Mutating a minibinder against a Streptosporangiaceae ATP-binding protein

The target is an ATP-binding protein from Streptosporangiaceae, or possibly one domain of it. Its site combines a hydrophobic patch, formed by helix and strand residues, with charged side chains around the edge. The binder is a 63-residue helical miniprotein.

Target sequence: MHNITDRADVPLLIPRQRDQDPSADPSGPLLREHIDAMIDLHPGGLTWRRVYPGFLHQVPHARHFTRYLLADARCRDDAEQIVAELAANAVHHTASGRAHGTFIVEIVRTTATVTLAVYDCGWGGVPRFDGPSPTGAEHGRGLAIVAALADQAGYEGDDVIGHRVWAKIHTPRRTGL

Starting binder: DDLRIRSIKNLVRILMFMDPDDQEYAAEKLAKAISEQSPEFRKRLEKEGIIVKDGKLIVTSLD

Co-folded model of the target and the binder:
């Protein structure tokens, strides 16, 4: 039986990339965001966050990062797919894909669950997890894939500050751990 | 214990593929996080080849 309150233990982050100060060092903003949210080792596991520039060619990098981080997890392949769909959604449908836009990949790992999340820069409307679009177009189907692969999925935030779009996978218990 | 150790080892492996600027900074963050762990936990990490000394991450082996 998993702990349905696992995501409540994760600090809520505001997407900092939307607030990039033009006076800030151009070579430093990505590094600052990376540092602020990169690693939290907590009693139940760990949280990892990494900032990516808002380009589709960064999605494979987010997938590779997820694969390595979860190399020992049964859910690795599903988590990779989920991160790809969440990241692509941020780039395609939000200000994350606009000039100076970024997205943050967050992975929260506990003994009971893995939670994959992407923080976006907003301006893309409410995330929708329900099925294919009325016209059968490709857009929007990525979050439906997320909902199909995850045990739970959702979002928080708003269109002005950005959304955290997340998916949770329950991991099997292991005897003797 | 076991989950944290496995996850730390995975994180160390990721550091090897990061850009040098990100690698150095990520290593500092990981070292700080490890330094906040119990002496027992840090001792187990040392047996796995992961050591923190003077705020620096030192990796002597990875399996």
């Amino acid at each position: 039986m998993h702990n349905i309150t696992d995501r409540a233990d994760v600090p809520l982050l505001i997407p900092r990339q939307r607030d990039q100060d033009p006076s800030a060092d151009p070579s430093g903003p990505l590094l600052r965001e990376h540092i602020d949210a990169m690693i939290d080792l907590h009693p139940g596991g760990l949280t990892w966050r990494r900032v990516y520039p808002g380009f589709l060619h960064q999605v494979p990098h987010a997938r590779h990062f997820t694969r390595y981080l979860l190399a020992d997890a049964r859910c690795r392949d599903d988590a990779e797919q989920i991160v790809a769909e969440l990241a692509a959604n941020a780039v395609h449908h939000t200000a994350s894909g606009r000039a100076h836009g970024t997205f943050i990949v967050e992975i929260v790992r506990t003994t009971a669950t893995v939670t994959l999340a992407v923080y976006d820069c907003g301006w893309g409307g409410v995330p929708r997890f329900d099925g294919p679009s009325p016209t059968g177009a490709e857009h929007g189907r990525g979050l439906a894939i997320v909902a199909a692969l995850a045990d739970q999925a959702g979002y928080e935030g708003d269109d002005v500050i950005g959304h955290r779009v997340w998916a949770k996978i329950h991991t099997p218990r292991r005897t003797g751990l | 214990d076991d989950l944290r150790i496995r996850s730390i080892k995975n994180l160390v492996r990721i550091l090897m593929f990061m850009d040098p600027d990100d690698q150095e900074y990520a290593a500092e963050k990981l070292a700080k996080a490890i330094s906040e762990q119990s002496p027992e936990f840090r001792k187990r990490l040392e047996k796995e080849g992961i050591i923190v000394k003077d705020g620096k991450l030192i990796v002597t082996s990875l399996d």

Every structure and outcome here is computed, and none rests on a binding measurement. All mutations are in the binder. Each variant is compared with the parent sequence, meaning the best design up to that point.

1. In the binder's first helix, I8 rests against target L41. What does I8→V do? Prediction: The variant scores above the parent sequence and replaces it. Valine still touches L41, so the contacts do not explain the gain, though a smaller branched side chain evidently suffices here.

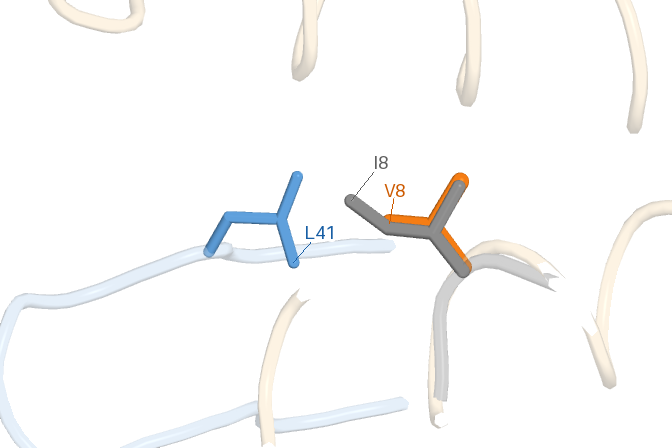
I8→V beside target L41, with the old side chain in gray, the new one in orange and target residues in blue. The close-ups each come from a single predicted structure, whose polar contacts are dashed; some don't hold up in repeat predictions, and the text doesn't count them.

2. R4 in the first helix lies against target L41 and G45, and L30 in the second helix meets target I39. How does R4→K/L30→M fare? Prediction: It scores below the parent sequence. Both replacements keep the same partners and broadly the same chemistry, leaving no visible cause and no way to single out either mutation.

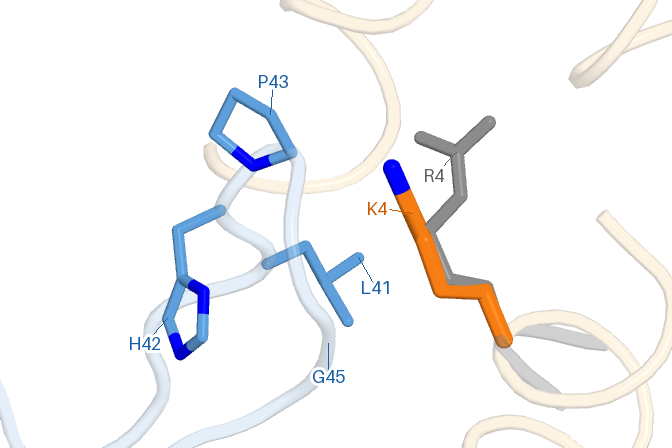
R4→K near target L41, H42, P43 and G45, with the old binder overlaid on the new pose.

3. Y25, in the second helix, touches target L13. What follows from Y25→H? Prediction: The variant scores about level with the parent sequence, which is retained. Histidine finds no steady partner, suggesting that the tyrosine contact contributes little in this pose.

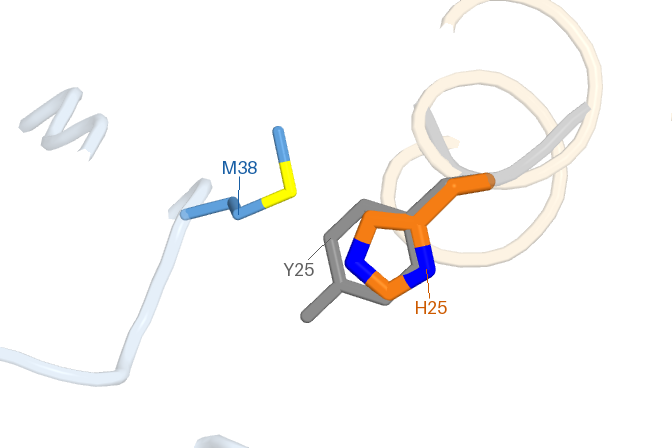
Y25→H near target M38, with the old binder overlaid on the new pose.

4. L11 in the first helix sits among target I39, W48, F65 and L69. What is the effect of L11→W? Prediction: The result is far below the parent sequence, and the binder cannot be placed with confidence. Tryptophan is hydrophobic, but its double ring is probably too large for the space leucine fills.

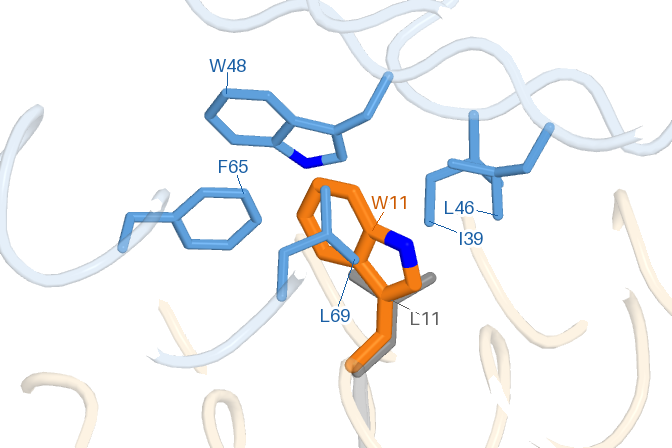
L11→W among target I39, L46, W48, F65 and L69, with the variant overlaid on the earlier pose.

5. I14 in the first helix contacts target F65, Y68 and L69. Q37, in a loop, lies against target L41 and hydrogen-bonds to its backbone. How does I14→K/Q37→H compare? Prediction: It scores far below the parent sequence, with no reliable pose. Burying lysine's charge among hydrophobic side chains is a likely cause, although the histidine may contribute.

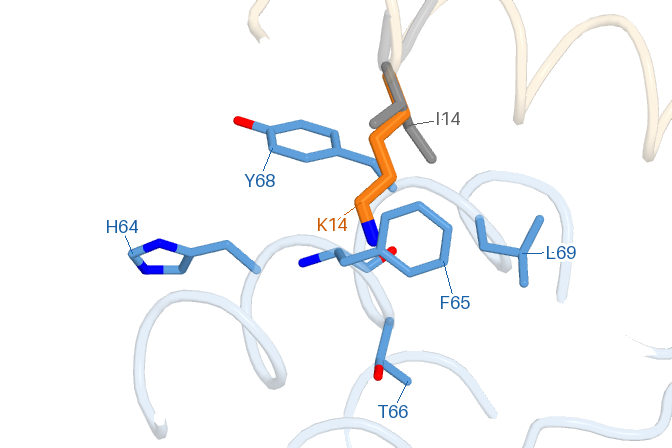
I14→K near target H64, F65, T66, Y68 and L69, with the variant overlaid on the earlier pose.

6. Q37 has the same packing and backbone hydrogen bond with target L41. What about Q37→K alone? Prediction: This variant scores below the parent sequence. Lysine preserves both interactions, while the binder shifts and its R4 also bonds to the L41 backbone. These contacts offer no clear reason for the decline.

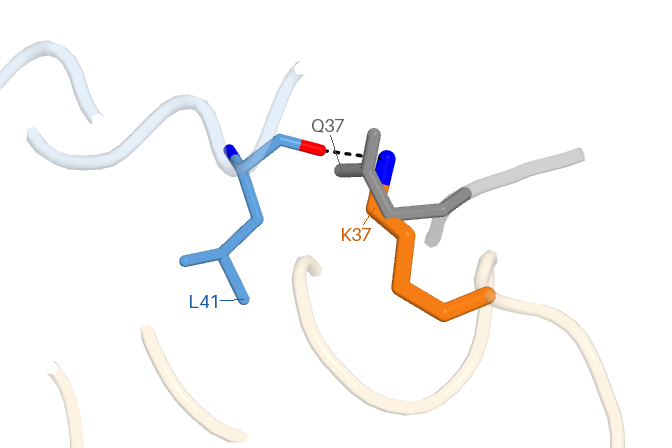
Q37→K beside target L41.

7. In the first helix, R6 forms a salt bridge with target D72 while lying near the like-charged target R109, and S7 touches target L46. Where does R6→M/S7→E land? Prediction: Far below the parent sequence, without a dependable pose. Methionine cannot make the salt bridge, and glutamate may be too long for its spot, but the two effects cannot be separated.

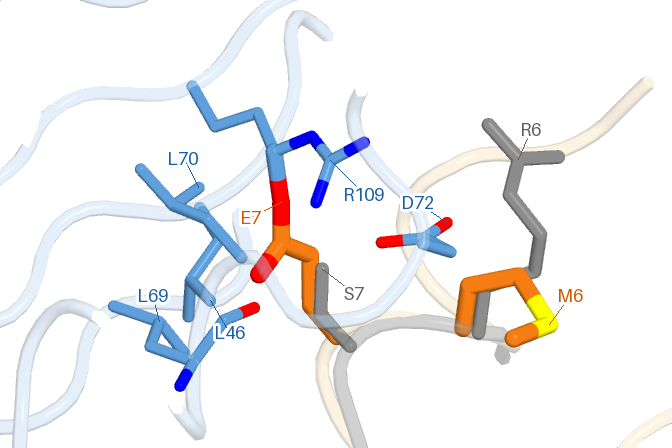
R6→M/S7→E near target L46, L69, L70, D72 and R109.

8. R4 lies along target L41 and G45, while L11 occupies the hydrophobic patch around target W48. What does R4→M/L11→P do? Prediction: The variant scores far below the parent sequence, and its placement is uncertain. Proline is the likelier culprit, since it lacks the backbone NH that a helix needs and cannot fill leucine's space.

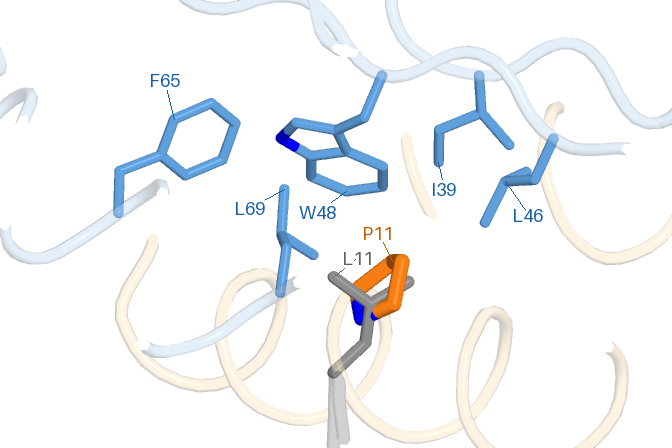
L11→P among target I39, L46, W48, F65 and L69.

9. S7 touches target L46, and L11 reaches target I39, W48, F65 and L69. How does S7→N/L11→V fare? Prediction: It scores below the parent sequence. In a shifted pose, asparagine adds a hydrogen bond to target R109, but valine reaches only target L46 and W48. Poorer filling of the patch may outweigh the new bond.

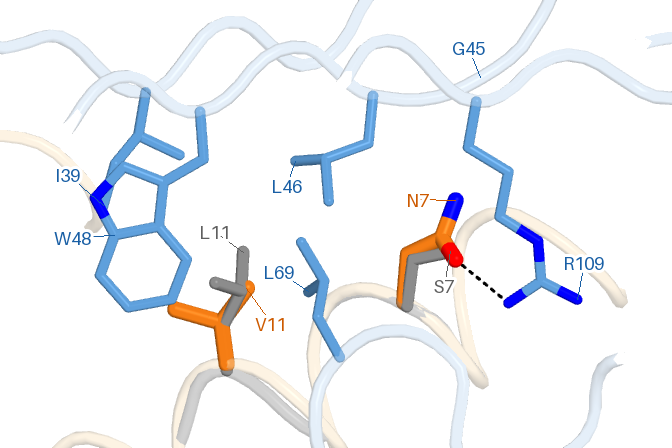
S7→N/L11→V near target I39, G45, L46, W48, L69 and R109, with the old binder overlaid on the new pose.

10. Binder L30 leans on target I39. What happens with L30→D? Prediction: The variant scores far below the parent sequence. Aspartate hardly reaches I39, and gains elsewhere, including a salt bridge from binder K29 to target D36, do not compensate. A short, charged side chain probably suits this nonpolar neighbor poorly and may also unsettle the binder's fold.

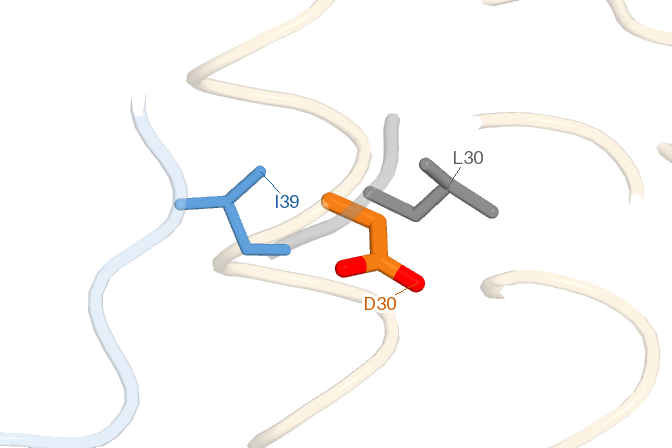
L30→D beside target I39.

11. Along the second helix, A26 grazes target I39, L30 rests on it, and I34 brushes target L41. What does A26→D/L30→M/I34→T bring? Prediction: It scores below the parent sequence, even though aspartate forms a salt bridge with target R50. The other contacts persist. Both variants containing L30→M have lost ground, but neither isolates it.

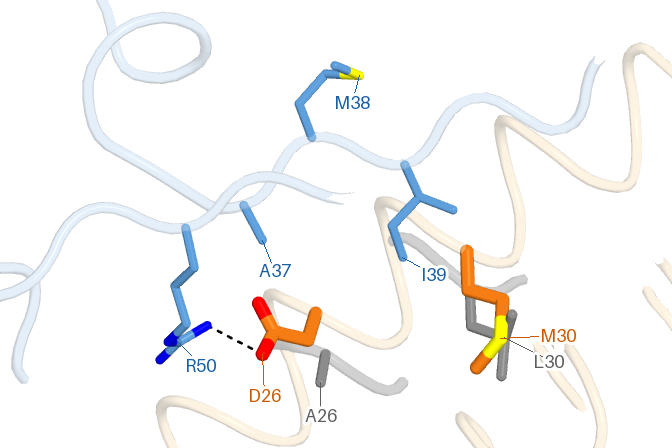
A26→D/L30→M near target A37, M38, I39 and R50.

12. I14 contacts target F65, Y68 and L69, whereas F17, farther along the first helix, has no steady partner. How does I14→V/F17→M compare? Prediction: The variant scores above the parent sequence and is carried forward. Valine keeps isoleucine's partners, methionine reaches target Y68, and binder M18 gains contact with target W48. The smaller and more flexible pair may fit this aromatic surface more closely, though neither mutation can be credited alone.

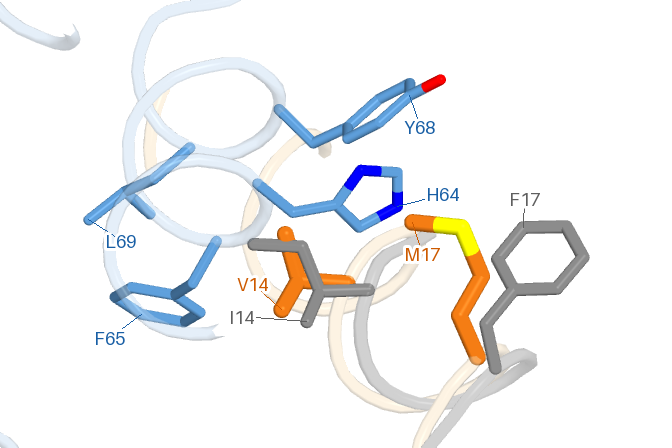
I14→V/F17→M near target H64, F65, Y68 and L69.

13. N10 in the first helix hydrogen-bonds to target D72 and the backbone of target L69. L11 contacts target I39, W48 and L69, and K29 in the second helix touches target M38 and I39. What comes of N10→I/L11→G/K29→R? Prediction: No trustworthy pose emerges, and the variant scores far below the parent sequence. Isoleucine cannot make asparagine's hydrogen bonds, and glycine leaves the patch unfilled, so either could be responsible.

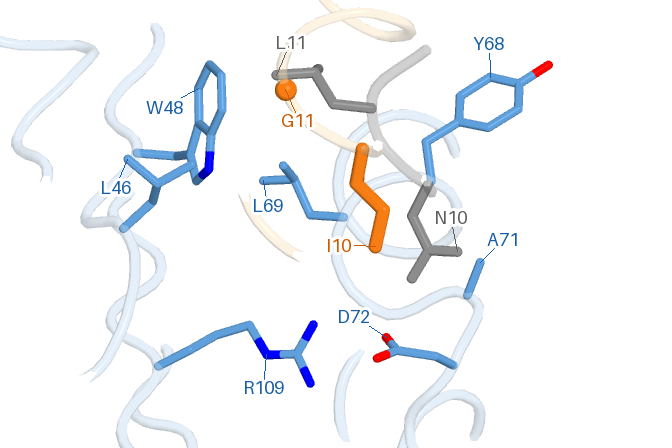
N10→I/L11→G near target L46, W48, Y68, L69, A71, D72 and R109.

14. N10 lies against target L69, bonding to its backbone and to target D72. What does N10→V do by itself? Prediction: It scores far below the parent sequence and leaves the pose unresolved. Valine is similar in size but nonpolar, which suggests that asparagine's hydrogen bonds help hold the helix in position.

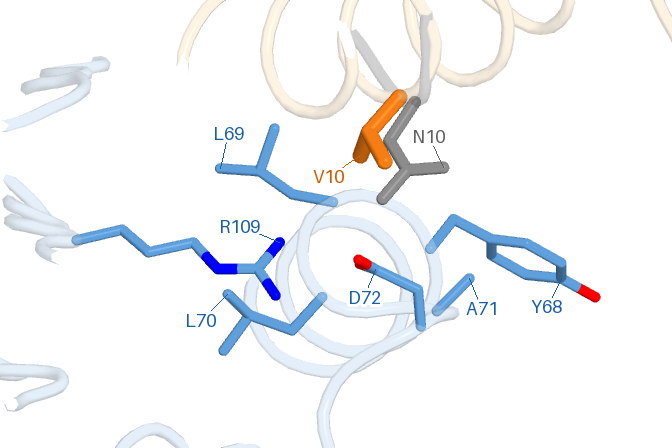
N10→V near target Y68, L69, L70, A71, D72 and R109, with the variant overlaid on the earlier pose.

15. S7 touches target L46, M18 in the loop after the first helix contacts target W48 and R50, and D22 in the second helix forms a salt bridge with that R50. How does S7→D/M18→F/D22→S fare? Prediction: It scores far above the parent sequence and takes its place. The binder shifts, with aspartate forming a salt bridge to target R109 and phenylalanine settling among target L30, M38, W48 and F65. Serine gives up the R50 bridge but hydrogen-bonds to the backbone of target L30, and binder Y25 now reaches target R32. Charge pairing, aromatic packing and the backbone bond could all help, and their shares are unknown.

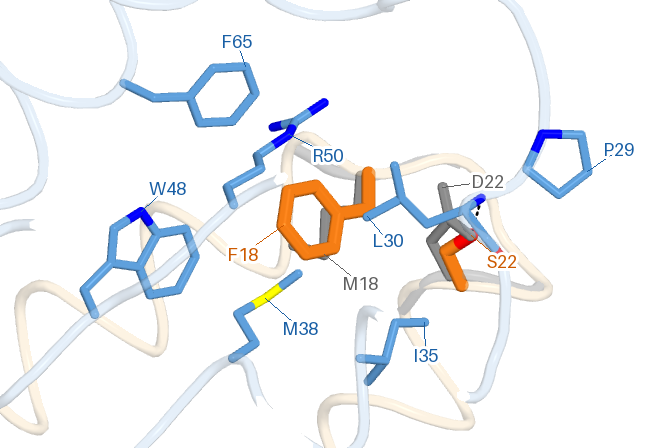
M18→F/D22→S near target P29, L30, I35, M38, W48, R50 and F65, with the old binder overlaid on the new pose.

16. A26 now only skims target I35. What is the effect of A26→H? Prediction: The variant scores far below the parent sequence. Histidine makes only glancing contact with target I39, W48 and R50, and the binder moves, pulling its L3 from target R109 and its R4 from target P43 and G45. The ring probably needs more room than this position offers.

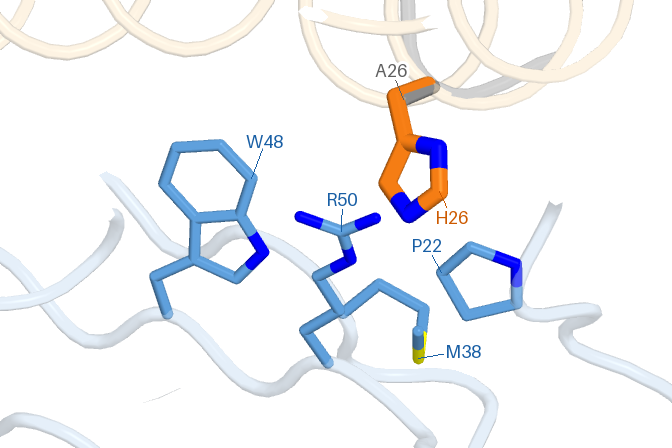
A26→H near target P22, M38, W48 and R50, with the old binder overlaid on the new pose.

17. Y25 now lies against target R32, I35 and D36 and hydrogen-bonds to D36, with which binder K29 forms a salt bridge. Where does Y25→F/K29→R land? Prediction: Far below the parent sequence. The pose shifts, phenylalanine moves to target A37, and arginine bonds to the A37 backbone and touches target I39. Losing both links to D36 is a plausible cause. Y25 lacked these partners when Y25→H made little difference, so its value seems to depend on the pose.

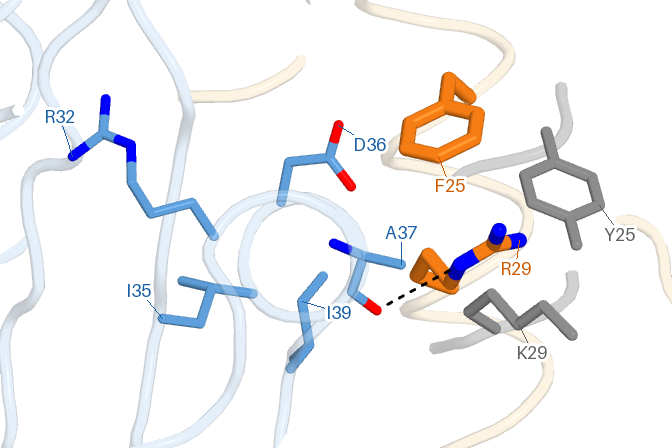
Y25→F/K29→R near target R32, I35, D36, A37 and I39.

18. D7 touches target L46 and pairs with target R109, while V14 sits among target W48, F65, Y68 and L69. What does D7→I/V14→L do? Prediction: It scores far below the parent sequence. Isoleucine touches target G45, L46 and R109 but cannot form the salt bridge. Leucine keeps only F65 and Y68 as the binder shifts. The missing charge, leucine's different shape, or both may be responsible.

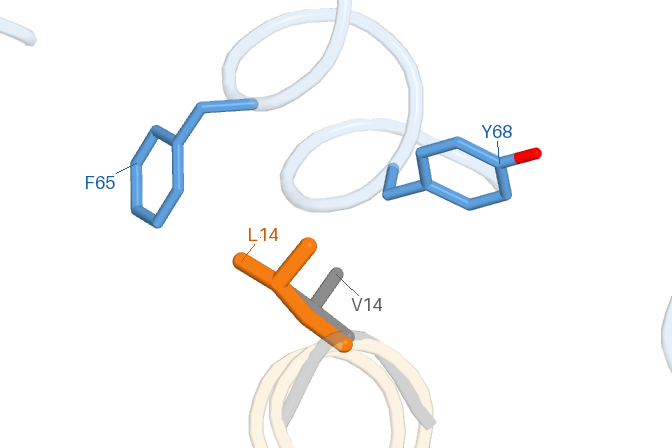
V14→L beside target F65 and Y68, with the old binder overlaid on the new pose.

19. At opposite ends of the first helix, L3 contacts target R109, T110 and T111, and M17 contacts target H64, F65 and Y68. How does L3→F/M17→S compare? Prediction: This variant scores far below the parent sequence. Phenylalanine keeps leucine's partners and adds target G45, but serine merely brushes target S23, and binder F18 loses target F65. The lost hydrophobic packing is the likelier cause, though it is not isolated.

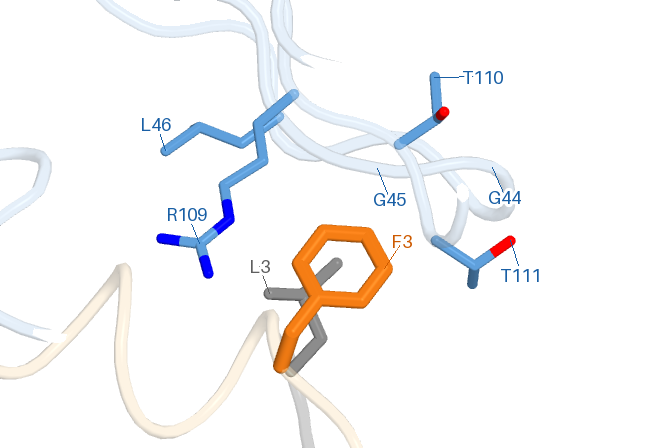
L3→F near target G44, G45, L46, R109, T110 and T111.

The best design overall is variant 15, which carries S7→D/I8→V/I14→V/F17→M/M18→F/D22→S. It scores far above the starting binder, and its interface is predicted with confidence.

Final binder: DDLRIRDVKNLVRVLMMFDPDSQEYAAEKLAKAISEQSPEFRKRLEKEGIIVKDGKLIVTSLD

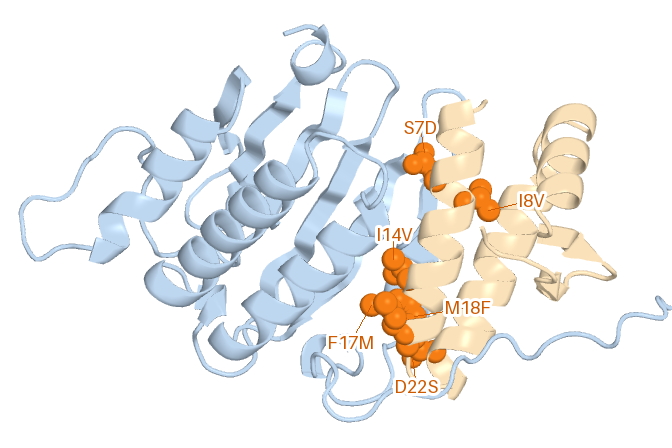
The final complex, with the target in pale blue, the binder in pale orange and side chains that differ from the start as orange spheres.

For this target, the predictions favor a first helix that fills the hydrophobic patch around target W48, F65, Y68 and L69 with well-matched side chains. That means leucine at binder position 11, valine at 14 and methionine at 17, followed by phenylalanine at 18 in the loop. Binder V8 and L30 cover target L41 and I39, respectively.

Around the edge, they favor specific polar partners. Binder N10 bonds to target D72 and the L69 backbone, binder R6 pairs with D72, and binder D7 pairs with target R109. Binder Y25 and K29 engage target D36, while binder S22 and Q37 bond to the target backbone. Apart from N10 and Q37, the support for these polar roles comes from combined mutations.

The clearest things to avoid are tryptophan at binder position 11, a nonpolar residue at 10, aspartate at 30 and a bulky ring at 26. Combined mutations also argue against shrinking L11 or replacing it with proline, placing a charge at 14, and putting a small polar residue at 17. An added salt bridge or hydrogen bond does not by itself ensure better predicted binding, especially when hydrophobic packing is lost.